How does a small protein grip a surface where greasy side chains lie among charged and polar ones? The target here, an ABM domain-containing protein from Rhodobacterales, presents phenylalanines, methionines and leucines alongside arginines, histidines and acids. A binder has to cover nonpolar surface without stranding polar groups away from water or a partner.

Target sequence: MIIRIFQVTVHEGKEDEFRDFFLDTALPLMKRQDGLVSITPGLPRPESPQDFTMVMVWTDLGALRAFAGEDWRHAHIHADEANLVKARRLSHYELAESAS

Starting minibinder, 93 residues: SKIEKEMKKVKKEFMKQLKKLVNAPDFTNKKFEKFWDKFAEKQKKKYGAKILQFGPNAPGFVVIDKKEKIAYLFEFSIASMSYGLYIYDLKKQ

Computed backbone of the complex, before any changes:
């Protein structure tokens, strides 16, 4: 199983608009993706008020590639940074055996 | 411009309709695909939009204002948690 961590820093003043998109549009759409085992959305803490995360577990690389395309390791980045998002980061890990 | 104002309305309408669609009890990925196909065809017919696909869940379109030499790119990508209307000046030095 593959852990996929999506991290984003939004522009100052865009937090509420991105939060609405994140919770009301992105999360419901993500919950319906084939091969998604789990999803944990993270909202900003006061220490980093512009930072959002979404922690995902996917069944396998095939499911992840079907979702994100051939360039699944990288976020799609437009040349124009005028939108909600100031920075994006993706990381991927092999799910280790569970520990309690 | 009039086209810029209309493209901003198109973006707002897309996001409004998408939010309603994904929160419906019977939502499926196939319904998202059909929604996109219908939405994109409307922009193609009305504005001469060129339809784009940046990935499996990353649809978009571009509308060119030839008079003002401006391109309007709309993109949505769930894999990148992004959506936007991008405005490019096509005048080159």
């Amino acid at each position: 199983m593959i852990i996929r961590i999506f991290q984003v820093t939004v522009h100052e003043g865009k937090e509420d608009e991105f939060r609405d998109f994140f919770l009301d549009t992105a999360l419901p759409l993500m919950k319906r993706q084939d091969g998604l085992v789990s999803i944990t959305p993270g909202l900003p803490r006061p220490e980093s008020p512009q930072d959002f995360t979404m922690v995902m577990v996917w069944t396998d690389l095939g499911a992840l590639r079907a979702f994100a395309g051939e360039d699944w390791r990288h976020a799609h980045i437009h040349a124009d940074e005028a939108n909600l998002v100031k920075a994006r980061r993706l990381s991927h890990y092999e799910l280790a055996e569970s520990a309690s | 411009s009039k086209i810029e104002k209309e493209m901003k309305k198109v973006k707002k309408e897309f996001m409004k309709q998408l939010k309603k669609l994904v929160n419906a009890p019977d939502f499926t990925n196939k319904k998202f695909e059909k929604f996109w196909d219908k939405f994109a065809e409307k922009q193609k017919k009305k504005y001469g939009a060129k339809i784009l696909q940046f990935g499996p869940n990353a649809p978009g379109f571009v509308v060119i204002d030839k008079k003002e030499k401006i391109a309007y790119l709309f993109e949505f990508s769930i894999a990148s948690m992004s959506y936007g209307l991008y405005i490019y000046d096509l005048k080159k030095q």

Each candidate is compared with the parent sequence, the best design up to that point. All structures, and all verdicts on whether a change strengthens, weakens or maintains binding, come from computation rather than measurement.

## Candidate 1

What happens when L18→R puts a charge in the binder's first helix?

Result: The candidate is predicted to bind much more weakly. Leucine rests against target T25, whereas the arginine version cannot be placed reliably on the target. A long, charged side chain may suit this small contact poorly.

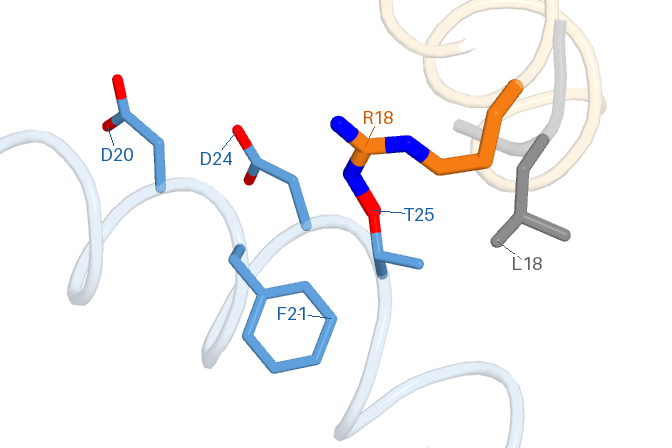
L18→R near target F21, D24 and T25, with the old side chain gray, the new one orange and target residues blue. In every panel, a dashed line is a polar contact in that particular model; the description keeps to bonds found in a majority of the models.

## Candidate 2

Suppose two strand residues shrink, through F54→L and M81→A. What follows?

Result: The pair ranks lower. Binder position 54 loses its contact with target H76. Methionine at 81 reaches target F6, M30 and M54, but alanine reaches only F6. A hydrogen bond from binder Y83 to target E17 also disappears. Lost packing is a plausible cause, though neither change is isolated.

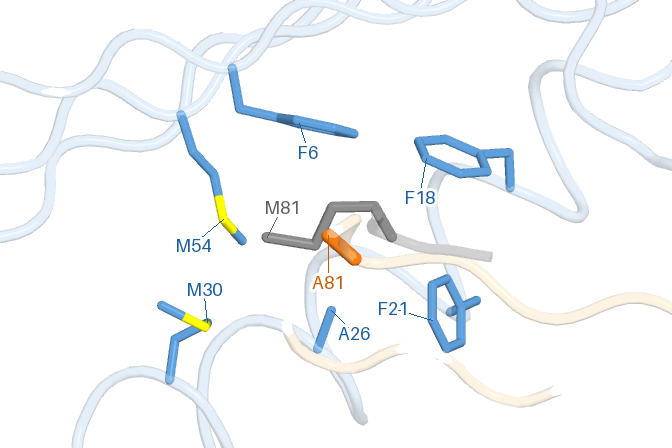
M81→A, with target F6, M30 and M54.

## Candidate 3

What about two tyrosines, L18→Y in the first helix and A79→Y in a loop?

Result: This candidate ranks far lower. In the parent sequence, L18 meets target T25, while A79 lies against target F67 and A68 and hydrogen-bonds through its backbone to target R4. No dependable model of the new complex emerges, so crowding by either ring is only a guess.

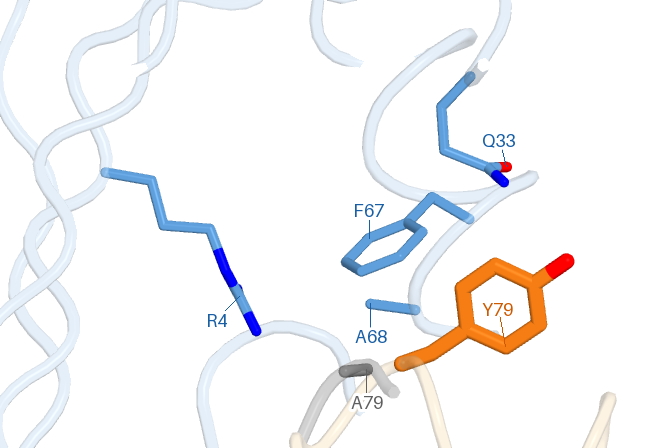
A79→Y beside target R4, F67 and A68.

## Candidate 4

How does the binder fare with N29→L in its second helix and S82→G in its fourth strand?

Result: It is predicted to bind more tightly, and both changes enter the parent sequence. Binder position 29 trades a hydrogen bond to target Q33 for packing against target R32 and Q33, whose side chains offer nonpolar stems. Glycine, like serine, only grazes the target. Binder E75 and Y86 gain contacts with target I77 and E81, respectively, while hydrogen bonds to target H76 and E17 vanish. Either change could be responsible.

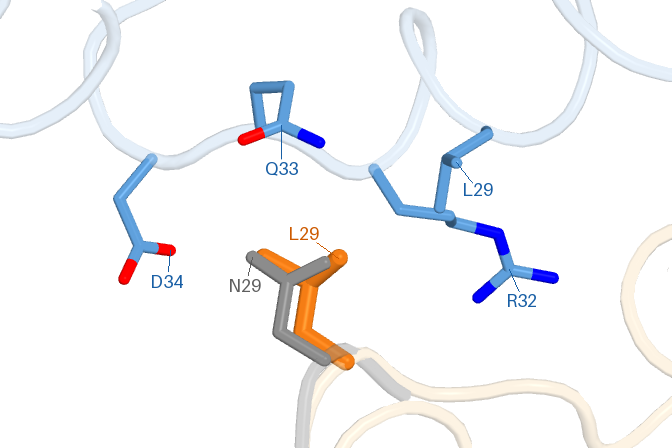
N29→L next to target R32 and Q33.

## Candidate 5

E75→D keeps the charge on the third strand but removes a methylene. Does length matter?

Result: The shorter acid ranks lower. Glutamate lies against target I77 and H78 and hydrogen-bonds to the target backbone at H78 and A79. Aspartate retains only the packing against H78, probably because its carboxylate falls short.

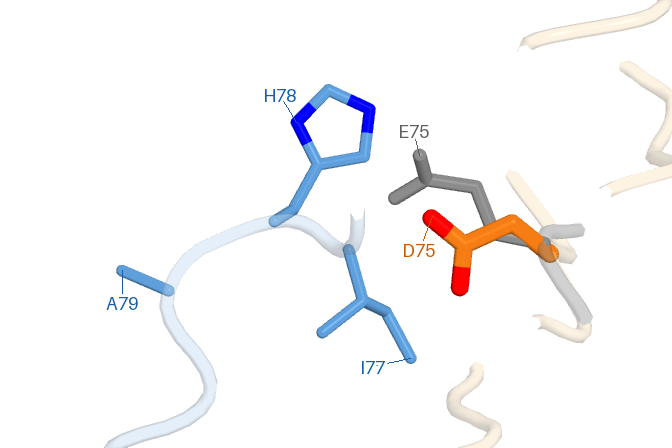
E75→D alongside target I77, H78 and A79.

## Candidate 6

What would you expect from F32→H in the second helix with L73→V in the third strand?

Result: Predicted binding is about the same, and the parent sequence stays. Histidine settles against target L29, which phenylalanine only brushes. Valine gives up leucine's contact with target H78, and binder Y86 leaves target E81. Gains and losses may cancel.

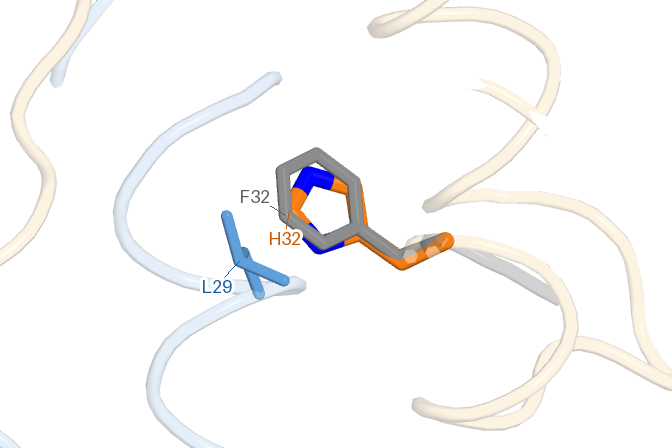
F32→H near target L29.

## Candidate 7

What if G82→Y puts a ring on the fourth strand?

Result: The design is predicted to bind more weakly. Tyrosine leans on target R88, which glycine hardly reaches, and binder Y83 regains its hydrogen bond to target E17. However, binder P56 loses target A66, and binder E75 loses target I77. The added bulk may shift how the binder sits.

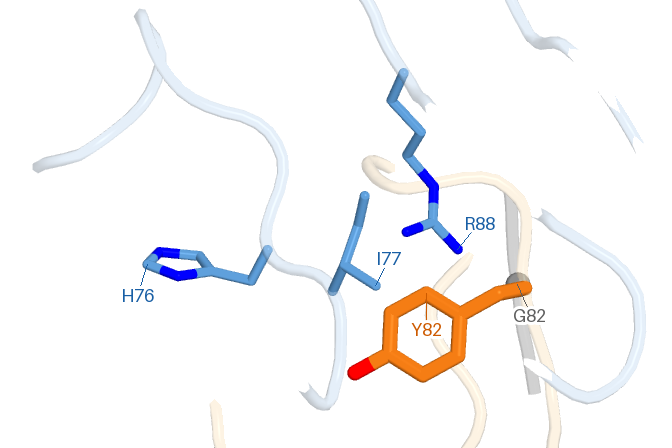
G82→Y with target H76, I77 and R88.

## Candidate 8

One loop residue grows, F27→W, and another shrinks, I78→S. Where does the balance fall?

Result: The candidate ranks far lower. Tryptophan keeps phenylalanine's contacts with target L29 and R32. Isoleucine touches target A26, L29, M30 and F67, but serine keeps only L29. A small polar group covers that greasy patch poorly, making I78→S the likelier cause, although it is not tested alone and other contacts shift too.

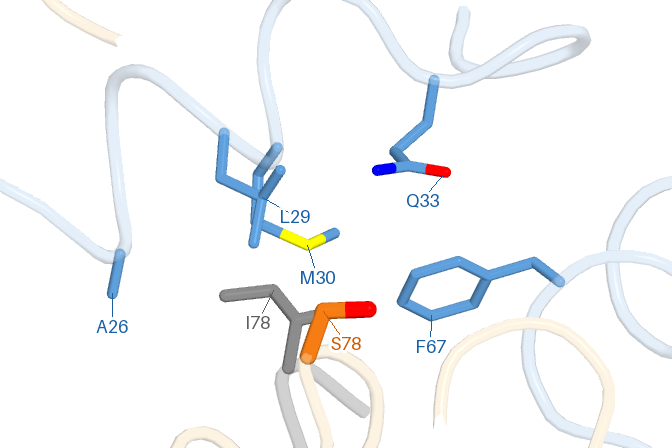
I78→S among target A26, L29, M30 and F67.

## Candidate 9

How do M81→F and L85→K, both on the fourth strand, work together?

Result: They rank about level with the parent sequence and are not kept. Phenylalanine adds target F22, A26 and M56 to methionine's contacts. Lysine, like leucine, scarcely meets the target, and binder F27 loses its backbone hydrogen bond to target R32. Broader packing brings no net gain in this pair.

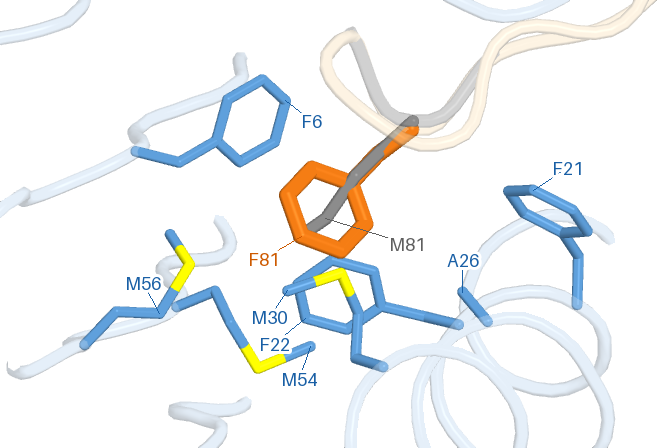
M81→F with target F6, F22, A26 and M56.

## Candidate 10

What does a ring with a hydroxyl do in the loop, through I78→Y?

Result: This version is predicted to bind more weakly. Tyrosine keeps target L29, M30 and F67 and hydrogen-bonds to target Q33, but loses target A26. Next door, binder A79 loses its backbone hydrogen bond to target R4 and its contact with target A68. The ring seems to displace the loop, at a cost the new bond does not repay.

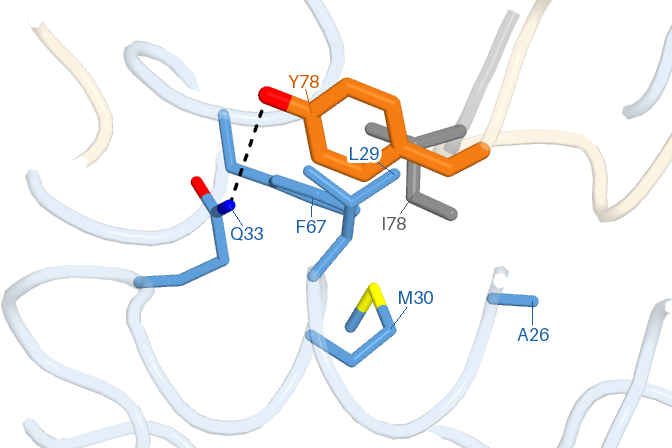
I78→Y near target A26, Q33 and F67.

## Candidate 11

And M81→F by itself?

Result: It ranks higher and joins the parent sequence. The ring keeps target F6, M30 and M54 and adds target F22, A26 and M56, apparently filling this aromatic, sulfur-rich pocket more completely than methionine. This suggests that L85→K offsets the benefit in candidate 9, for reasons its sparse contacts leave unclear.

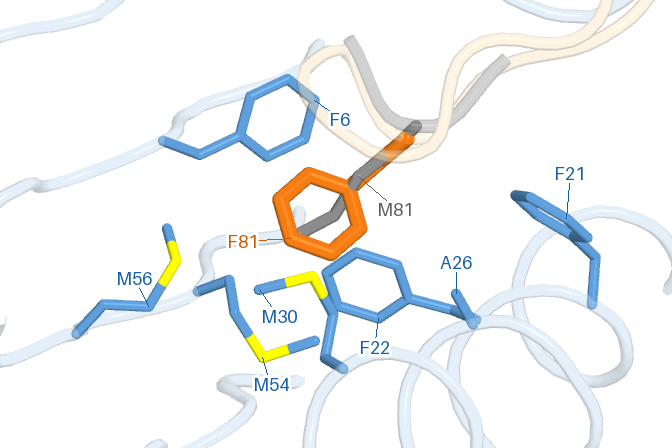
M81→F amid target F6, F22, M30, M54 and M56.

## Candidate 12

What comes of pairing I78→L in the loop with Y83→W on the fourth strand?

Result: The candidate is predicted to bind more tightly, and both changes carry forward. Leucine, which branches farther from the backbone, keeps target L29, M30 and F67 and also reaches target A26 and Q33, while binder L29 lets go of Q33. Tryptophan covers target F21 and L84 as tyrosine does, with a broader ring. A better fit at either position could explain the gain.

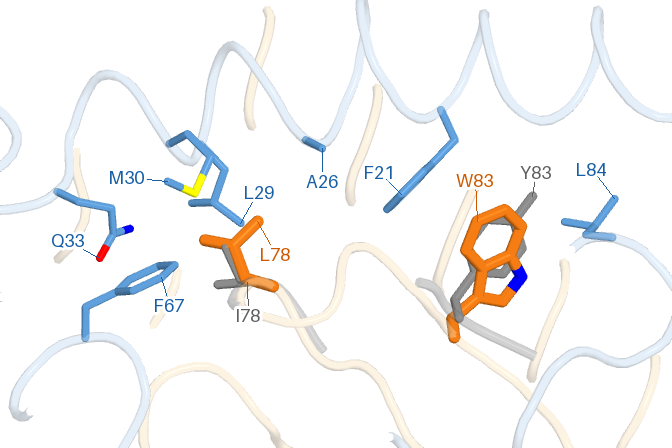
I78→L and Y83→W, with target F21, A26, L29, F67 and L84.

## Candidate 13

How about S77→V on the third strand together with W83→M on the fourth?

Result: The ranking is essentially unchanged, so neither is adopted. Valine touches target I77 just as serine does. Methionine holds target F21 but loses target L84, and binder P56 loses target F67. The contacts do not explain why these losses are tolerated.

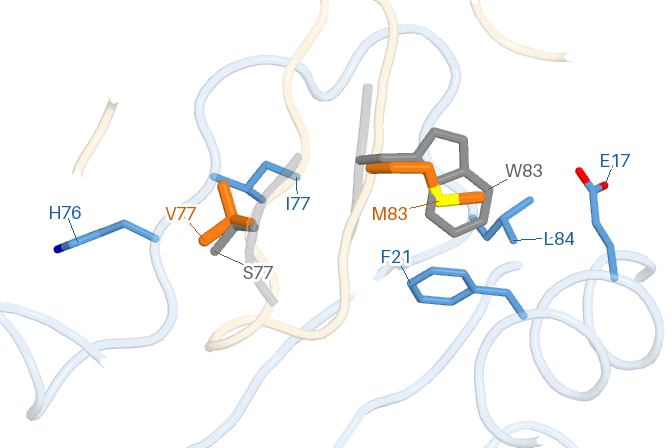
W83→M and S77→V, with target F21, I77 and L84.

## Candidate 14

What happens when L78→W brings an indole ring into the loop?

Result: The binder is predicted to bind far more weakly. Tryptophan keeps target L29 and F67 but loses leucine's contacts with target A26, M30 and Q33. New contacts from binder L29 and N57 do not compensate. As with tyrosine, the ring is probably too bulky to seat properly.

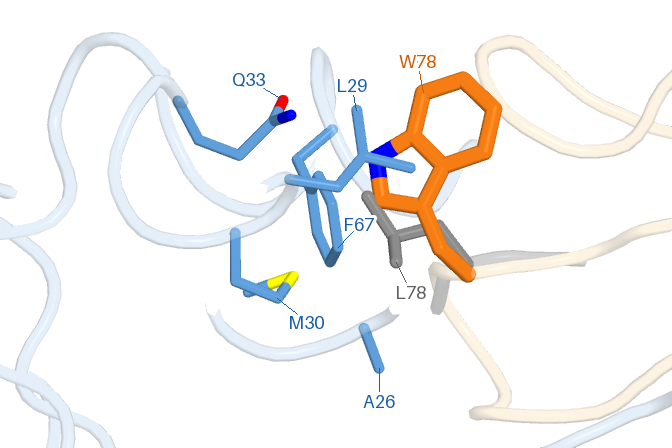
L78→W among target A26, L29, M30, Q33 and F67.

## Candidate 15

Does exchanging one polar loop residue for another, S80→N, make a difference?

Result: Predicted binding holds steady, and serine stays. Asparagine adds target I77 to the existing contact with target A75, and preserves the hydrogen bonds to the backbone of target H76 and to target R88. The latter uses the binder's backbone, which may help explain the tolerance.

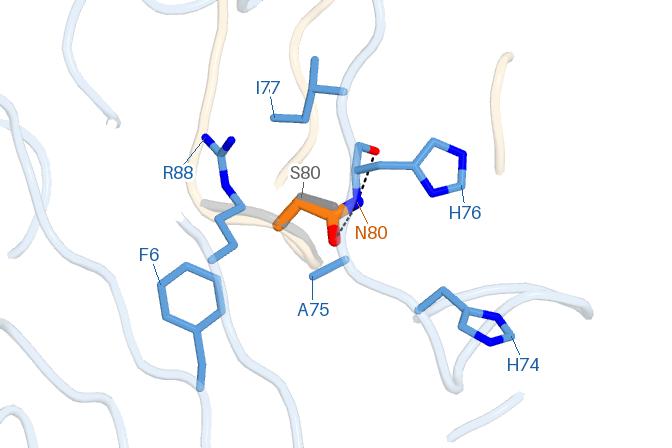
S80→N beside target A75, H76, I77 and R88.

## Candidate 16

What would you predict for F32→W in the second helix plus A79→H in the loop?

Result: The pair ranks about the same, and the parent sequence stands. Tryptophan meets target L29 as phenylalanine does. Histidine preserves alanine's contacts with target F67 and A68 and its backbone hydrogen bond to target R4. Position 79 can apparently hold a ring, which casts some suspicion on L18→Y in candidate 3.

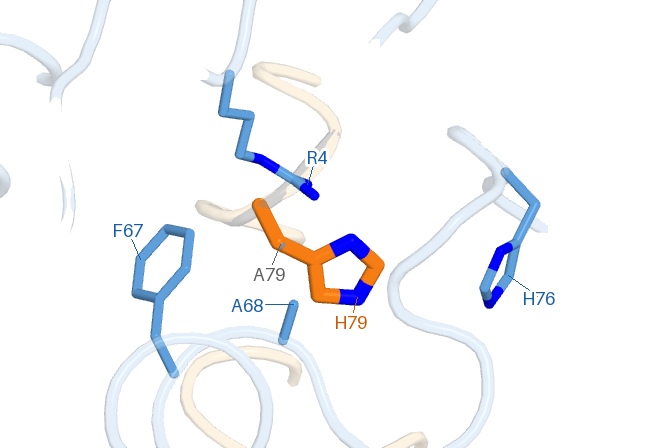
A79→H near target R4, F67 and A68.

## What this target wants

The best design is candidate 12, which carries N29→L, I78→L, M81→F, S82→G and Y83→W. It is predicted to bind much more tightly than the start, with a confidently modelled interface.

Final sequence: SKIEKEMKKVKKEFMKQLKKLVNAPDFTLKKFEKFWDKFAEKQKKKYGAKILQFGPNAPGFVVIDKKEKIAYLFEFSLASFGWGLYIYDLKKQ

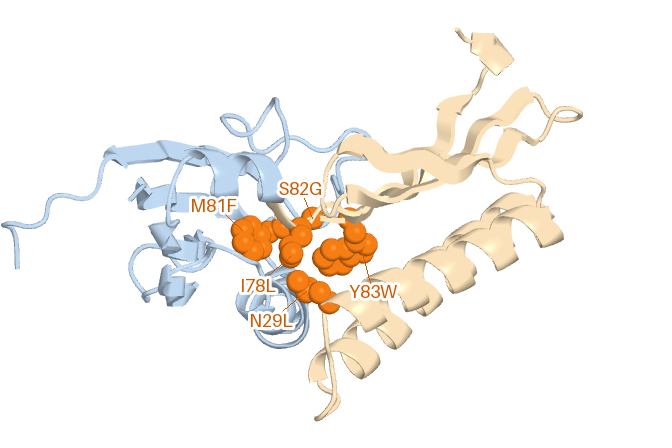
The final complex, with the target pale blue, the binder pale orange and side chains that differ from the start as orange spheres.

The predictions favor nonpolar side chains matched to the shape of each site. On the binder, that means phenylalanine at 81 for the pocket around target F6 and M54, and a medium aliphatic residue such as leucine at 78. Glutamate at 75 supplies the reach to bond with the target backbone. Leucine at 29, glycine at 82 and tryptophan at 83 are favored only as members of pairs, while positions 32, 77, 79 and 80 appear more forgiving.

The predictions argue against large rings at binder position 78, tyrosine at 82, aspartate at 75 and arginine in place of leucine at 18. Paired changes also cast doubt on serine at 78, alanine at 81 and tyrosine at 18.